Target: Surface-adhesin protein E-like domain-containing protein, from Xylophilus.

Target sequence: MSARILAFLLLFGSCGLAQAVEWFTLIGDKNDPAVDTAQLDSSTLVRKGDRLMLRFRVNLAQARKLDGGEVYQSYVSHITVDCASQSVFHDSQERFPEPFWQGESRTETFVQPKPMAFGGLSPDPKRRILNAACGPRSRH

Starting binder: MESKQLFVKSKEKAKKVVKTEIFKKHKDSAYIFVFNDGDDDDPEKLIEKSKSDDILIYFKEIPEEDYEELKKLV

Predicted complex (target, then binder):
């Protein structure tokens, strides 16, 4: 009885004991709000054939404004790297009004994955992502 | 066999990993993320050019025993 109850409680506690996601920095500096910083979540890396899928996040040095007037300064995307086409797509983007993924977010989910251009980031992380995911030895 | 990752916080240690015969056996399944704009076929040179000591080495697949040996180096 107690061991089964303890295991059940530990499973709920495991949700609270989950380690902080370790974000790998591709560009910028996670501690410097004056530069654009792009990171990937190493724990979400999944490869299927010619595709690498992961969570990717950006902290912007300056806020961006969408055509509808929404302002955001950080975001998290689910991205797919397609080595066969040398393209990066995203199927969702969670935008935050403040840097460092703070504030009430808005999530946009795309019915079809959209090309991710990384425009406006300095430097552009796309080449690093493609080089790492696809490499010279990977034809995918 | 499953994917594994090494999050290495030292260029010296990351270079040590990629010099091993164990890593070279699995090089074709390895993906190296660095803080660098350039491209390089040589993993050691790619790591050396990184502007950060944070290196991510991701293996598409690697036997557990080989992964554990590499993990001892970091």
């Amino acid at each position: 009885m107690s061991a089964r109850i303890l295991a059940f409680l530990l499973l709920f506690g495991s949700c609270g004991l989950a380690q902080a996601v370790e974000w790998f920095t591709l560009i910028g500096d996670k501690n410097d709000p004056a530069v654009d910083t792009a990171q990937l979540d190493s724990s979400t890396l999944v490869r299927k054939g010619d595709r690498l899928m992961l969570r990717f996040r950006v902290n912007l040095a300056q806020a961006r404004k969408l055509d509808g007037g929404e302002v955001y300064q950080s975001y998290v995307s689910h991205i797919t790297v397609d080595c066969a086409s040398q393209s990066v797509f995203h199927d969702s983007q969670e935008r935050f009004p403040e840097p460092f993924w703070q504030g009430e977010s808005r999530t946009e989910t795309f019915v079809q994955p959209k090309p991710m251009a990384f425009g406006g980031l300095s430097p552009d992380p796309k080449r690093r992502i493609l080089n790492a995911a696809c490499g010279p030895r990977s034809r995918h | 066999m499953e994917s594994k990752q090494l999050f290495v916080k030292s260029k010296e240690k990351a270079k040590k990993v990629v010099k091993t015969e164990i890593f070279k056996k699995h090089k074709d399944s390895a993906y190296i993320f660095v803080f660098n704009d350039g491209d390089d076929d040589d993993p050691e040179k790619l790591i050396e050019k990184s502007k950060s000591d944070d290196i991510l080495i991701y293996f598409k697949e690697i036997p557990e025993e080989d992964y554990e040996e590499l993990k001892k180096l970091v």

All structures and effects on binding here are computed predictions, not measurements.

## Position 35

Problem: What does F to M at position 35, in a binder loop, do?

Solution: Predicted affinity increases sharply, and this variant becomes the working design. F35 lies against target T25, L26 and I27, while M35 keeps only L26 and I27. A flexible hydrophobic chain may fit here more easily than a rigid ring, though the contacts alone do not explain the gain.

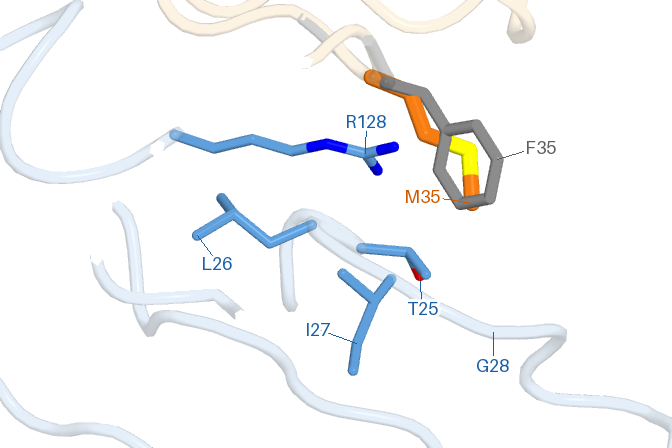
F to M at position 35 near target T25, L26 and I27, with the old side chain gray, the new one orange and target residues blue. Dashes in these pictures mark polar contacts in a single prediction; the text follows the consensus of the predictions, so the two can differ.

## Positions 35 and 56

Problem: What if M to S at position 35 accompanies L to Q at position 56, in the third strand?

Solution: The predicted loss is large. S35 gives up target L26 and I27 for a backbone hydrogen bond to R128. Q56 keeps target F24 but trades S42 for A132, and the binder shifts. Lost hydrophobic packing is a plausible cause, but neither substitution can be blamed separately.

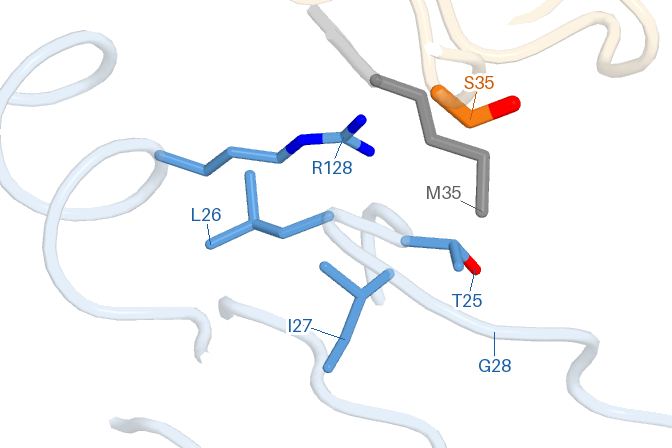
M to S at position 35, near target L26, I27 and R128.

## Position 39

Problem: Does D to E at position 39, which lengthens a loop acid, matter?

Solution: Predicted affinity decreases. D39 rests on target N131 and P136, whereas E39 reaches R139 and forms a salt bridge. A new charge pair evidently does not guarantee a better design.

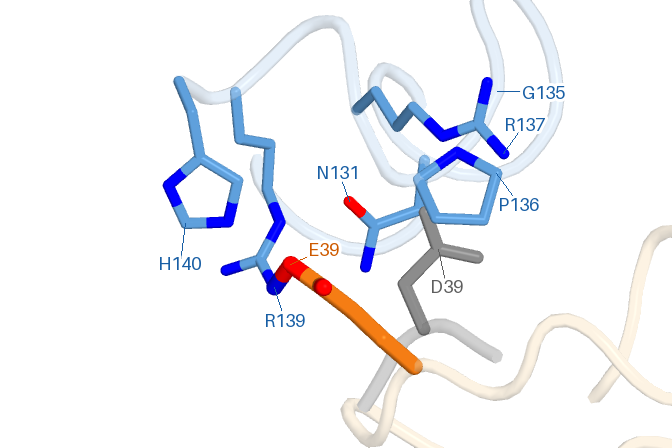
D to E at position 39, near target N131, P136 and R139.

## Position 58

Problem: How does the third strand take Y to R at position 58?

Solution: The substitution is predicted to destabilize the complex. Y58 covers target L45, R47 and L52. R58 retains only L45 of these and hydrogen-bonds to the backbone of L45 and A133 as the binder moves. A ring probably suits this partly hydrophobic patch better than a positive charge.

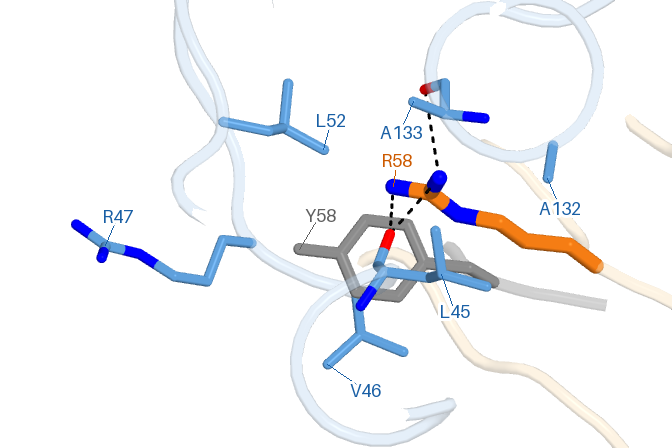
Y to R at position 58, near target L45, R47 and L52.

## Positions 5 and 56

Problem: What follows from two strand substitutions, Q to E at position 5 and L to E at position 56?

Solution: Together they give a predicted loss. Both glutamates hydrogen-bond to target S42, but E5 sits close to the like-charged target D41, and E56 replaces a hydrophobic group beside target F24. Either could be costly.

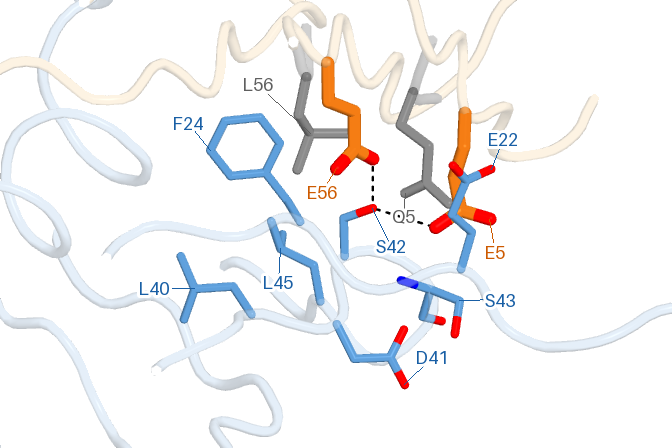
Q to E at position 5 and L to E at position 56, near target F24, D41 and S42.

## Position 9

Problem: What happens with K to L at position 9, in a loop?

Solution: Predicted affinity decreases steeply. K9 forms a salt bridge with target E22, while L9 finds no lasting partner. Binder F7 also leaves target W23 and F24, suggesting that the charge pair holds this edge in place.

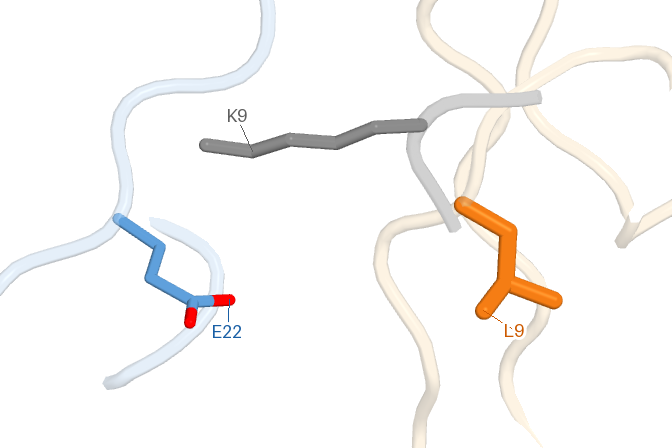
K to L at position 9, near target E22.

## Position 54

Problem: How does D to Y at position 54, another loop site, fare?

Solution: It brings a large predicted loss. Y54 touches target F24, as D54 does, and adds a hydrogen bond to target E22. However, binder K9 loses its salt bridge to E22, which may outweigh the new bond.

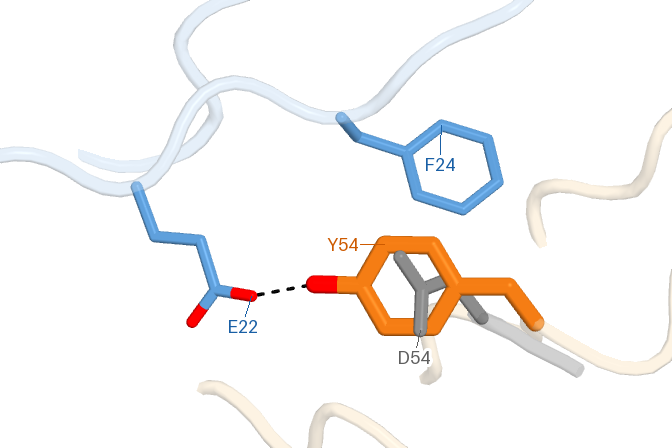
D to Y at position 54, near target E22 and F24.

## Positions 35 and 56 again

Problem: What about M to I at position 35 with L to A at position 56?

Solution: Predicted affinity decreases. Branched I35 meets target F24, L26 and R128 but loses I27, while the smaller A56 keeps F24 and loses S42. The binder shifts, hinting that shape matters as well as hydrophobicity, though the two effects cannot be separated.

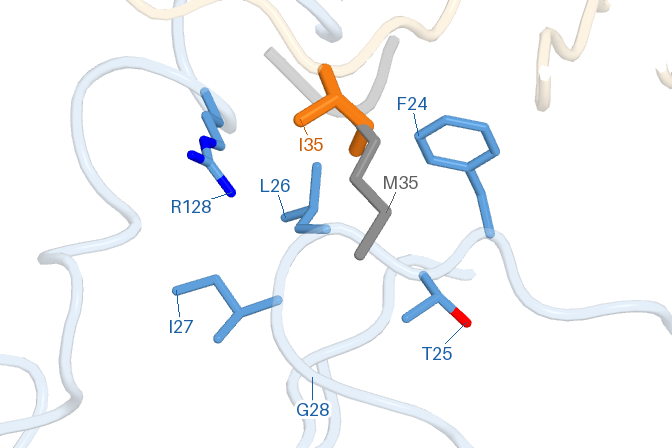
M to I at position 35, near target F24, L26, I27 and R128.

## Position 39 again

Problem: What is the effect of D to W at position 39?

Solution: Predicted affinity is essentially unchanged, and the working design stays. W39 abandons target N131 and P136, and the binder repositions. Those contacts therefore seem dispensable, so losing them does not readily explain the earlier glutamate result.

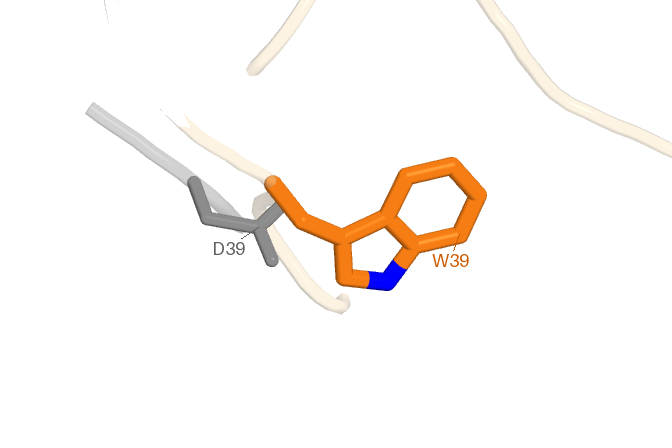
D to W at position 39, with the old binder overlaid on the new pose and no target residue near enough to draw.

## Position 30

Problem: What does A to Y at position 30 do in the second strand?

Solution: It is predicted to destabilize the complex. Neither residue touches the target consistently, yet binder F7 loses target W23 and binder Y58 loses target L52. The bulky ring may act indirectly.

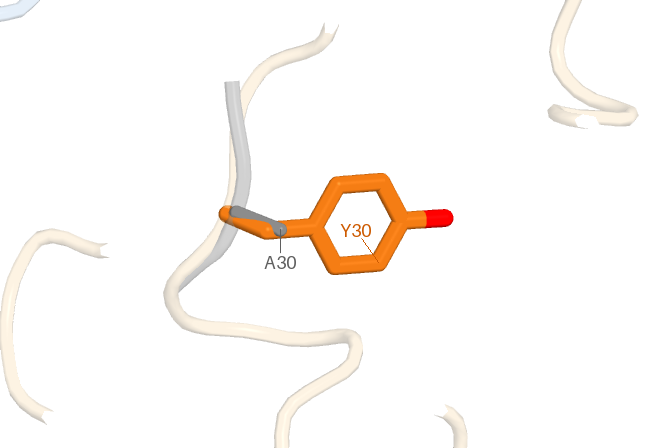
A to Y at position 30, with the old binder overlaid on the new pose and no target residue within drawing range.

## Position 34

Problem: Does one extra carbon, V to I at position 34, make a difference in this loop?

Solution: There is a predicted gain, and the working design adopts I34 alongside M35. Valine only grazes target F24 and R128, and isoleucine also brushes L26. A snugger fit is possible, but such light contacts explain little.

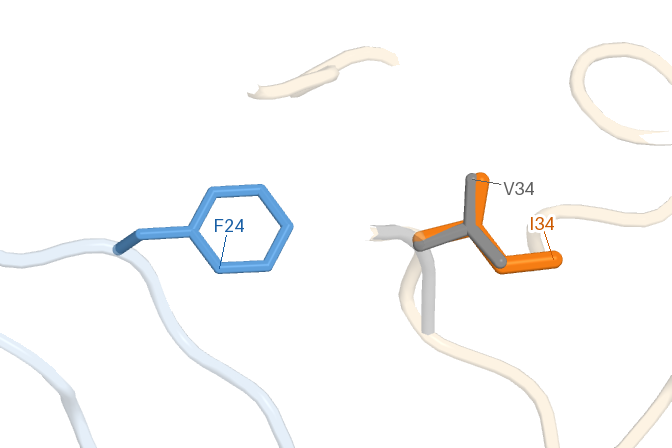
V to I at position 34, near target F24.

## Position 32

Problem: How does the second strand respond to I to K at position 32?

Solution: Predicted affinity decreases markedly. I32 only skims target A132, and K32 has no persistent contact. The binder moves and its F7 leaves target E22 and W23, so isoleucine may support the binder's own structure.

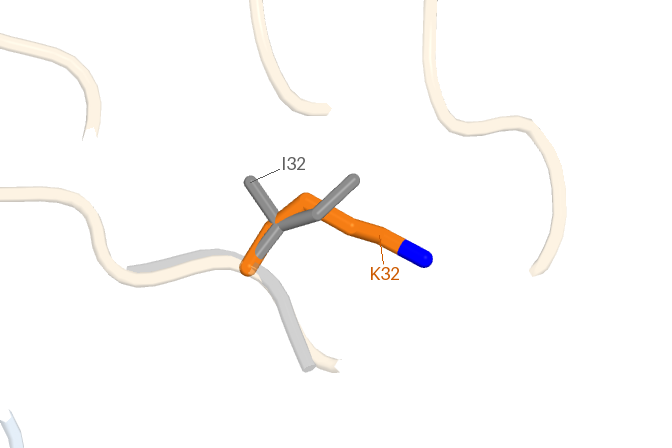
I to K at position 32, with the old binder overlaid on the new pose and no target residue close enough to show.

## Position 54 again

Problem: What comes of D to F at position 54?

Solution: The predicted loss is large. F54 keeps target F24 and adds T25, but the binder shifts. As with tyrosine, the salt bridge from binder K9 to target E22 disappears, suggesting that a ring here disturbs that pair.

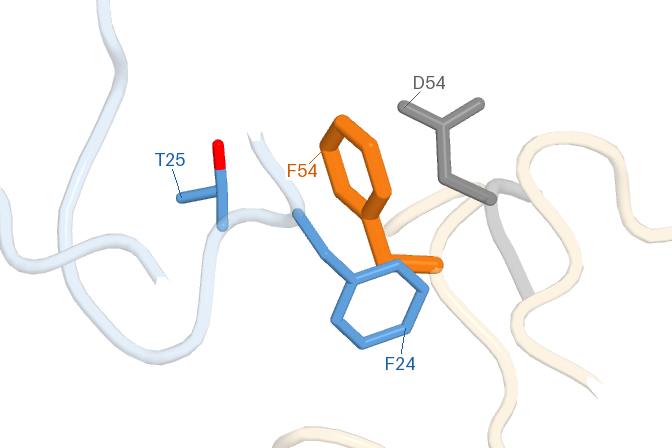
D to F at position 54, near target F24 and T25.

## Positions 5 and 54

Problem: What if Q to N at position 5 joins D to E at position 54?

Solution: The pair is predicted to stabilize the complex, and both enter the working design. N5 preserves the hydrogen bond to the backbone of target S42. The longer E54 keeps target F24, adds hydrogen bonds to the backbone and side chain of T25, and forms a salt bridge with K30. Its reach may help, though this variant cannot divide the credit.

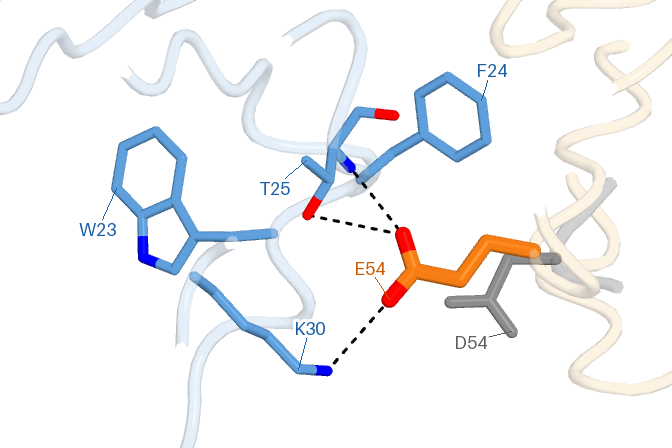
D to E at position 54, near target F24, T25 and K30.

## Position 37

Problem: What does reversing a loop charge, D to R at position 37, do?

Solution: Predicted affinity decreases sharply. D37 makes a salt bridge with target R128 and a backbone hydrogen bond to target N131. R37 keeps neither and the binder shifts, probably because repulsion replaces attraction.

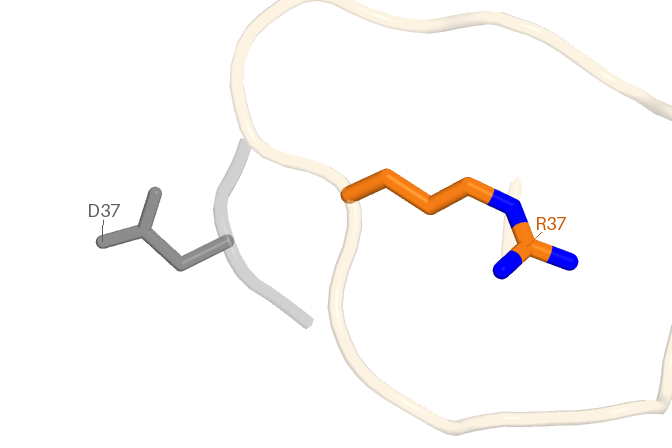
D to R at position 37, with the old binder overlaid on the new pose and no target residue near enough to draw.

## Position 56

Problem: What does L to G at position 56 do on its own?

Solution: The result is a predicted loss. L56 sits against target F24 and S42, whereas glycine scarcely reaches F24, and the binder moves. Removing the side chain likely leaves a gap and may loosen the strand.

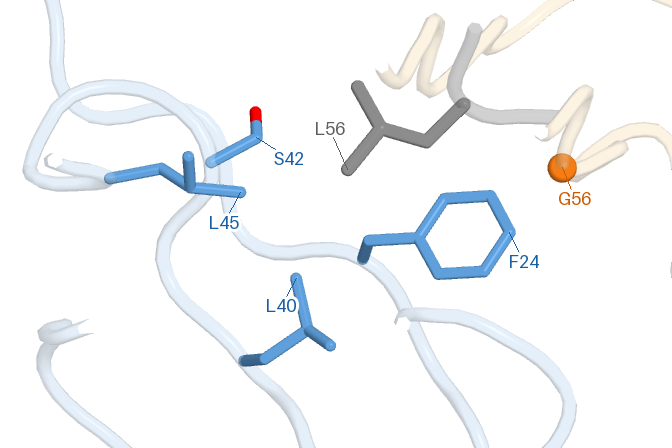
L to G at position 56, near target F24 and S42.

## Position 60

Problem: How does K to Q at position 60, in a loop, compare?

Solution: Predicted affinity holds about level, and the working design keeps lysine. Both side chains lie against target R47, so the charge appears unimportant.

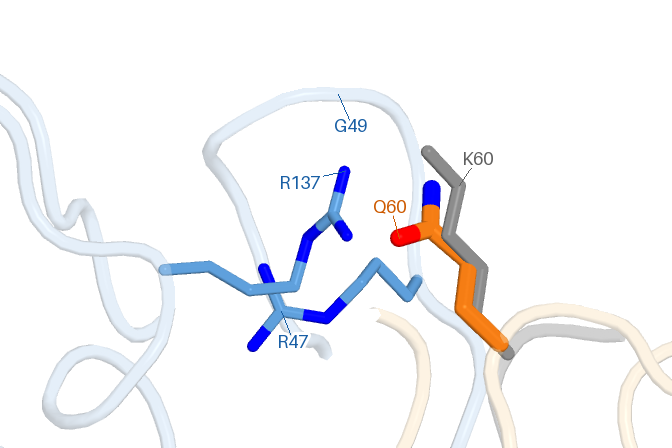
K to Q at position 60, near target R47.

## Position 58 again

Problem: What does removing a hydroxyl, Y to F at position 58, change?

Solution: There is no clear predicted gain or loss, so tyrosine stays. F58 still covers target L45, R47 and L52 but lacks the hydrogen bond to the R47 backbone. Taken with the arginine variant, this suggests the ring matters more than the hydroxyl.

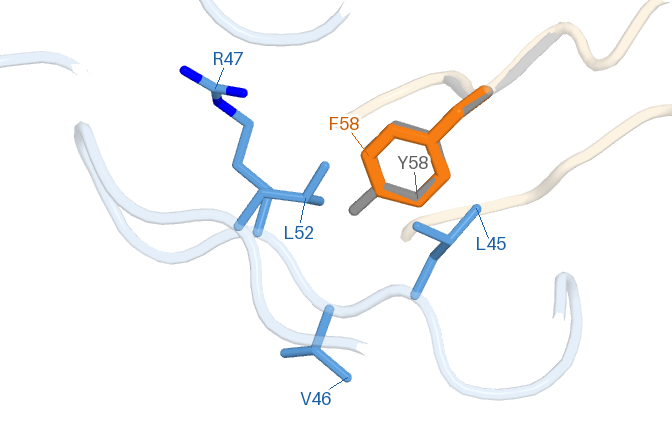
Y to F at position 58, near target L45, R47 and L52.

## The side chain at position 54

Problem: What follows from E to A at position 54?

Solution: Predicted affinity decreases. A54 still touches target F24 but loses the bonds to T25 and K30. With N5 unchanged, this supports a contribution from the glutamate itself.

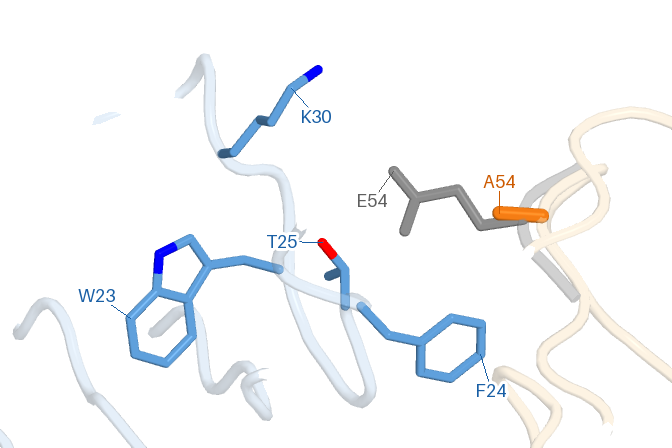
E to A at position 54, near target F24, T25 and K30.

## What the predictions favor

The best design overall carries Q to N at position 5, V to I at position 34, F to M at position 35 and D to E at position 54. Its predicted affinity is far above that of the start, and its interface is modelled with confidence.

Final binder: MESKNLFVKSKEKAKKVVKTEIFKKHKDSAYIFIMNDGDDDDPEKLIEKSKSDEILIYFKEIPEEDYEELKKLV

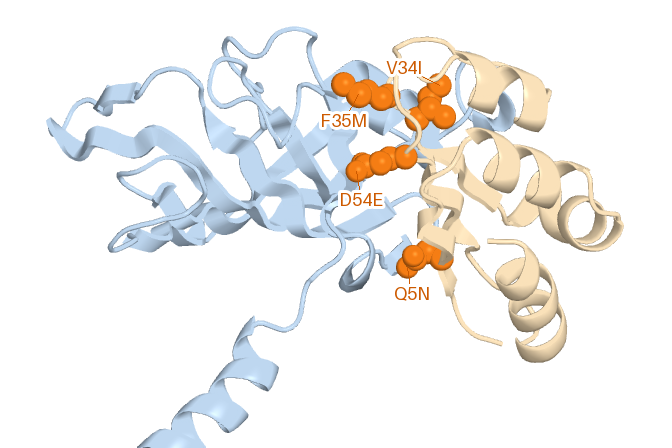
The final complex, with the target pale blue, the binder pale orange and the substituted side chains as orange spheres.

The predictions favor a hydrophobic center around target F24, supplied by binder F7, F33 and L56, although only position 56 among these is varied. Nearby, they prefer isoleucine at binder position 34 and flexible methionine at 35, beside target I27. An aromatic ring at binder position 58 suits target L45, R47 and L52.

Around this center, they favor matched charges: binder K9 with target E22, binder D37 with target R128, and binder E54 with target K30 and T25. Neutral N5 keeps the binder's hydrogen bond to target S42, while position 60 tolerates losing its charge.

They disfavor rings at binder position 54, leucine at 9, arginine at 37 or 58, glutamate at 39 and glycine at 56. Bulk at 30 and charge at 32 are also best avoided, even though those positions hardly meet the target.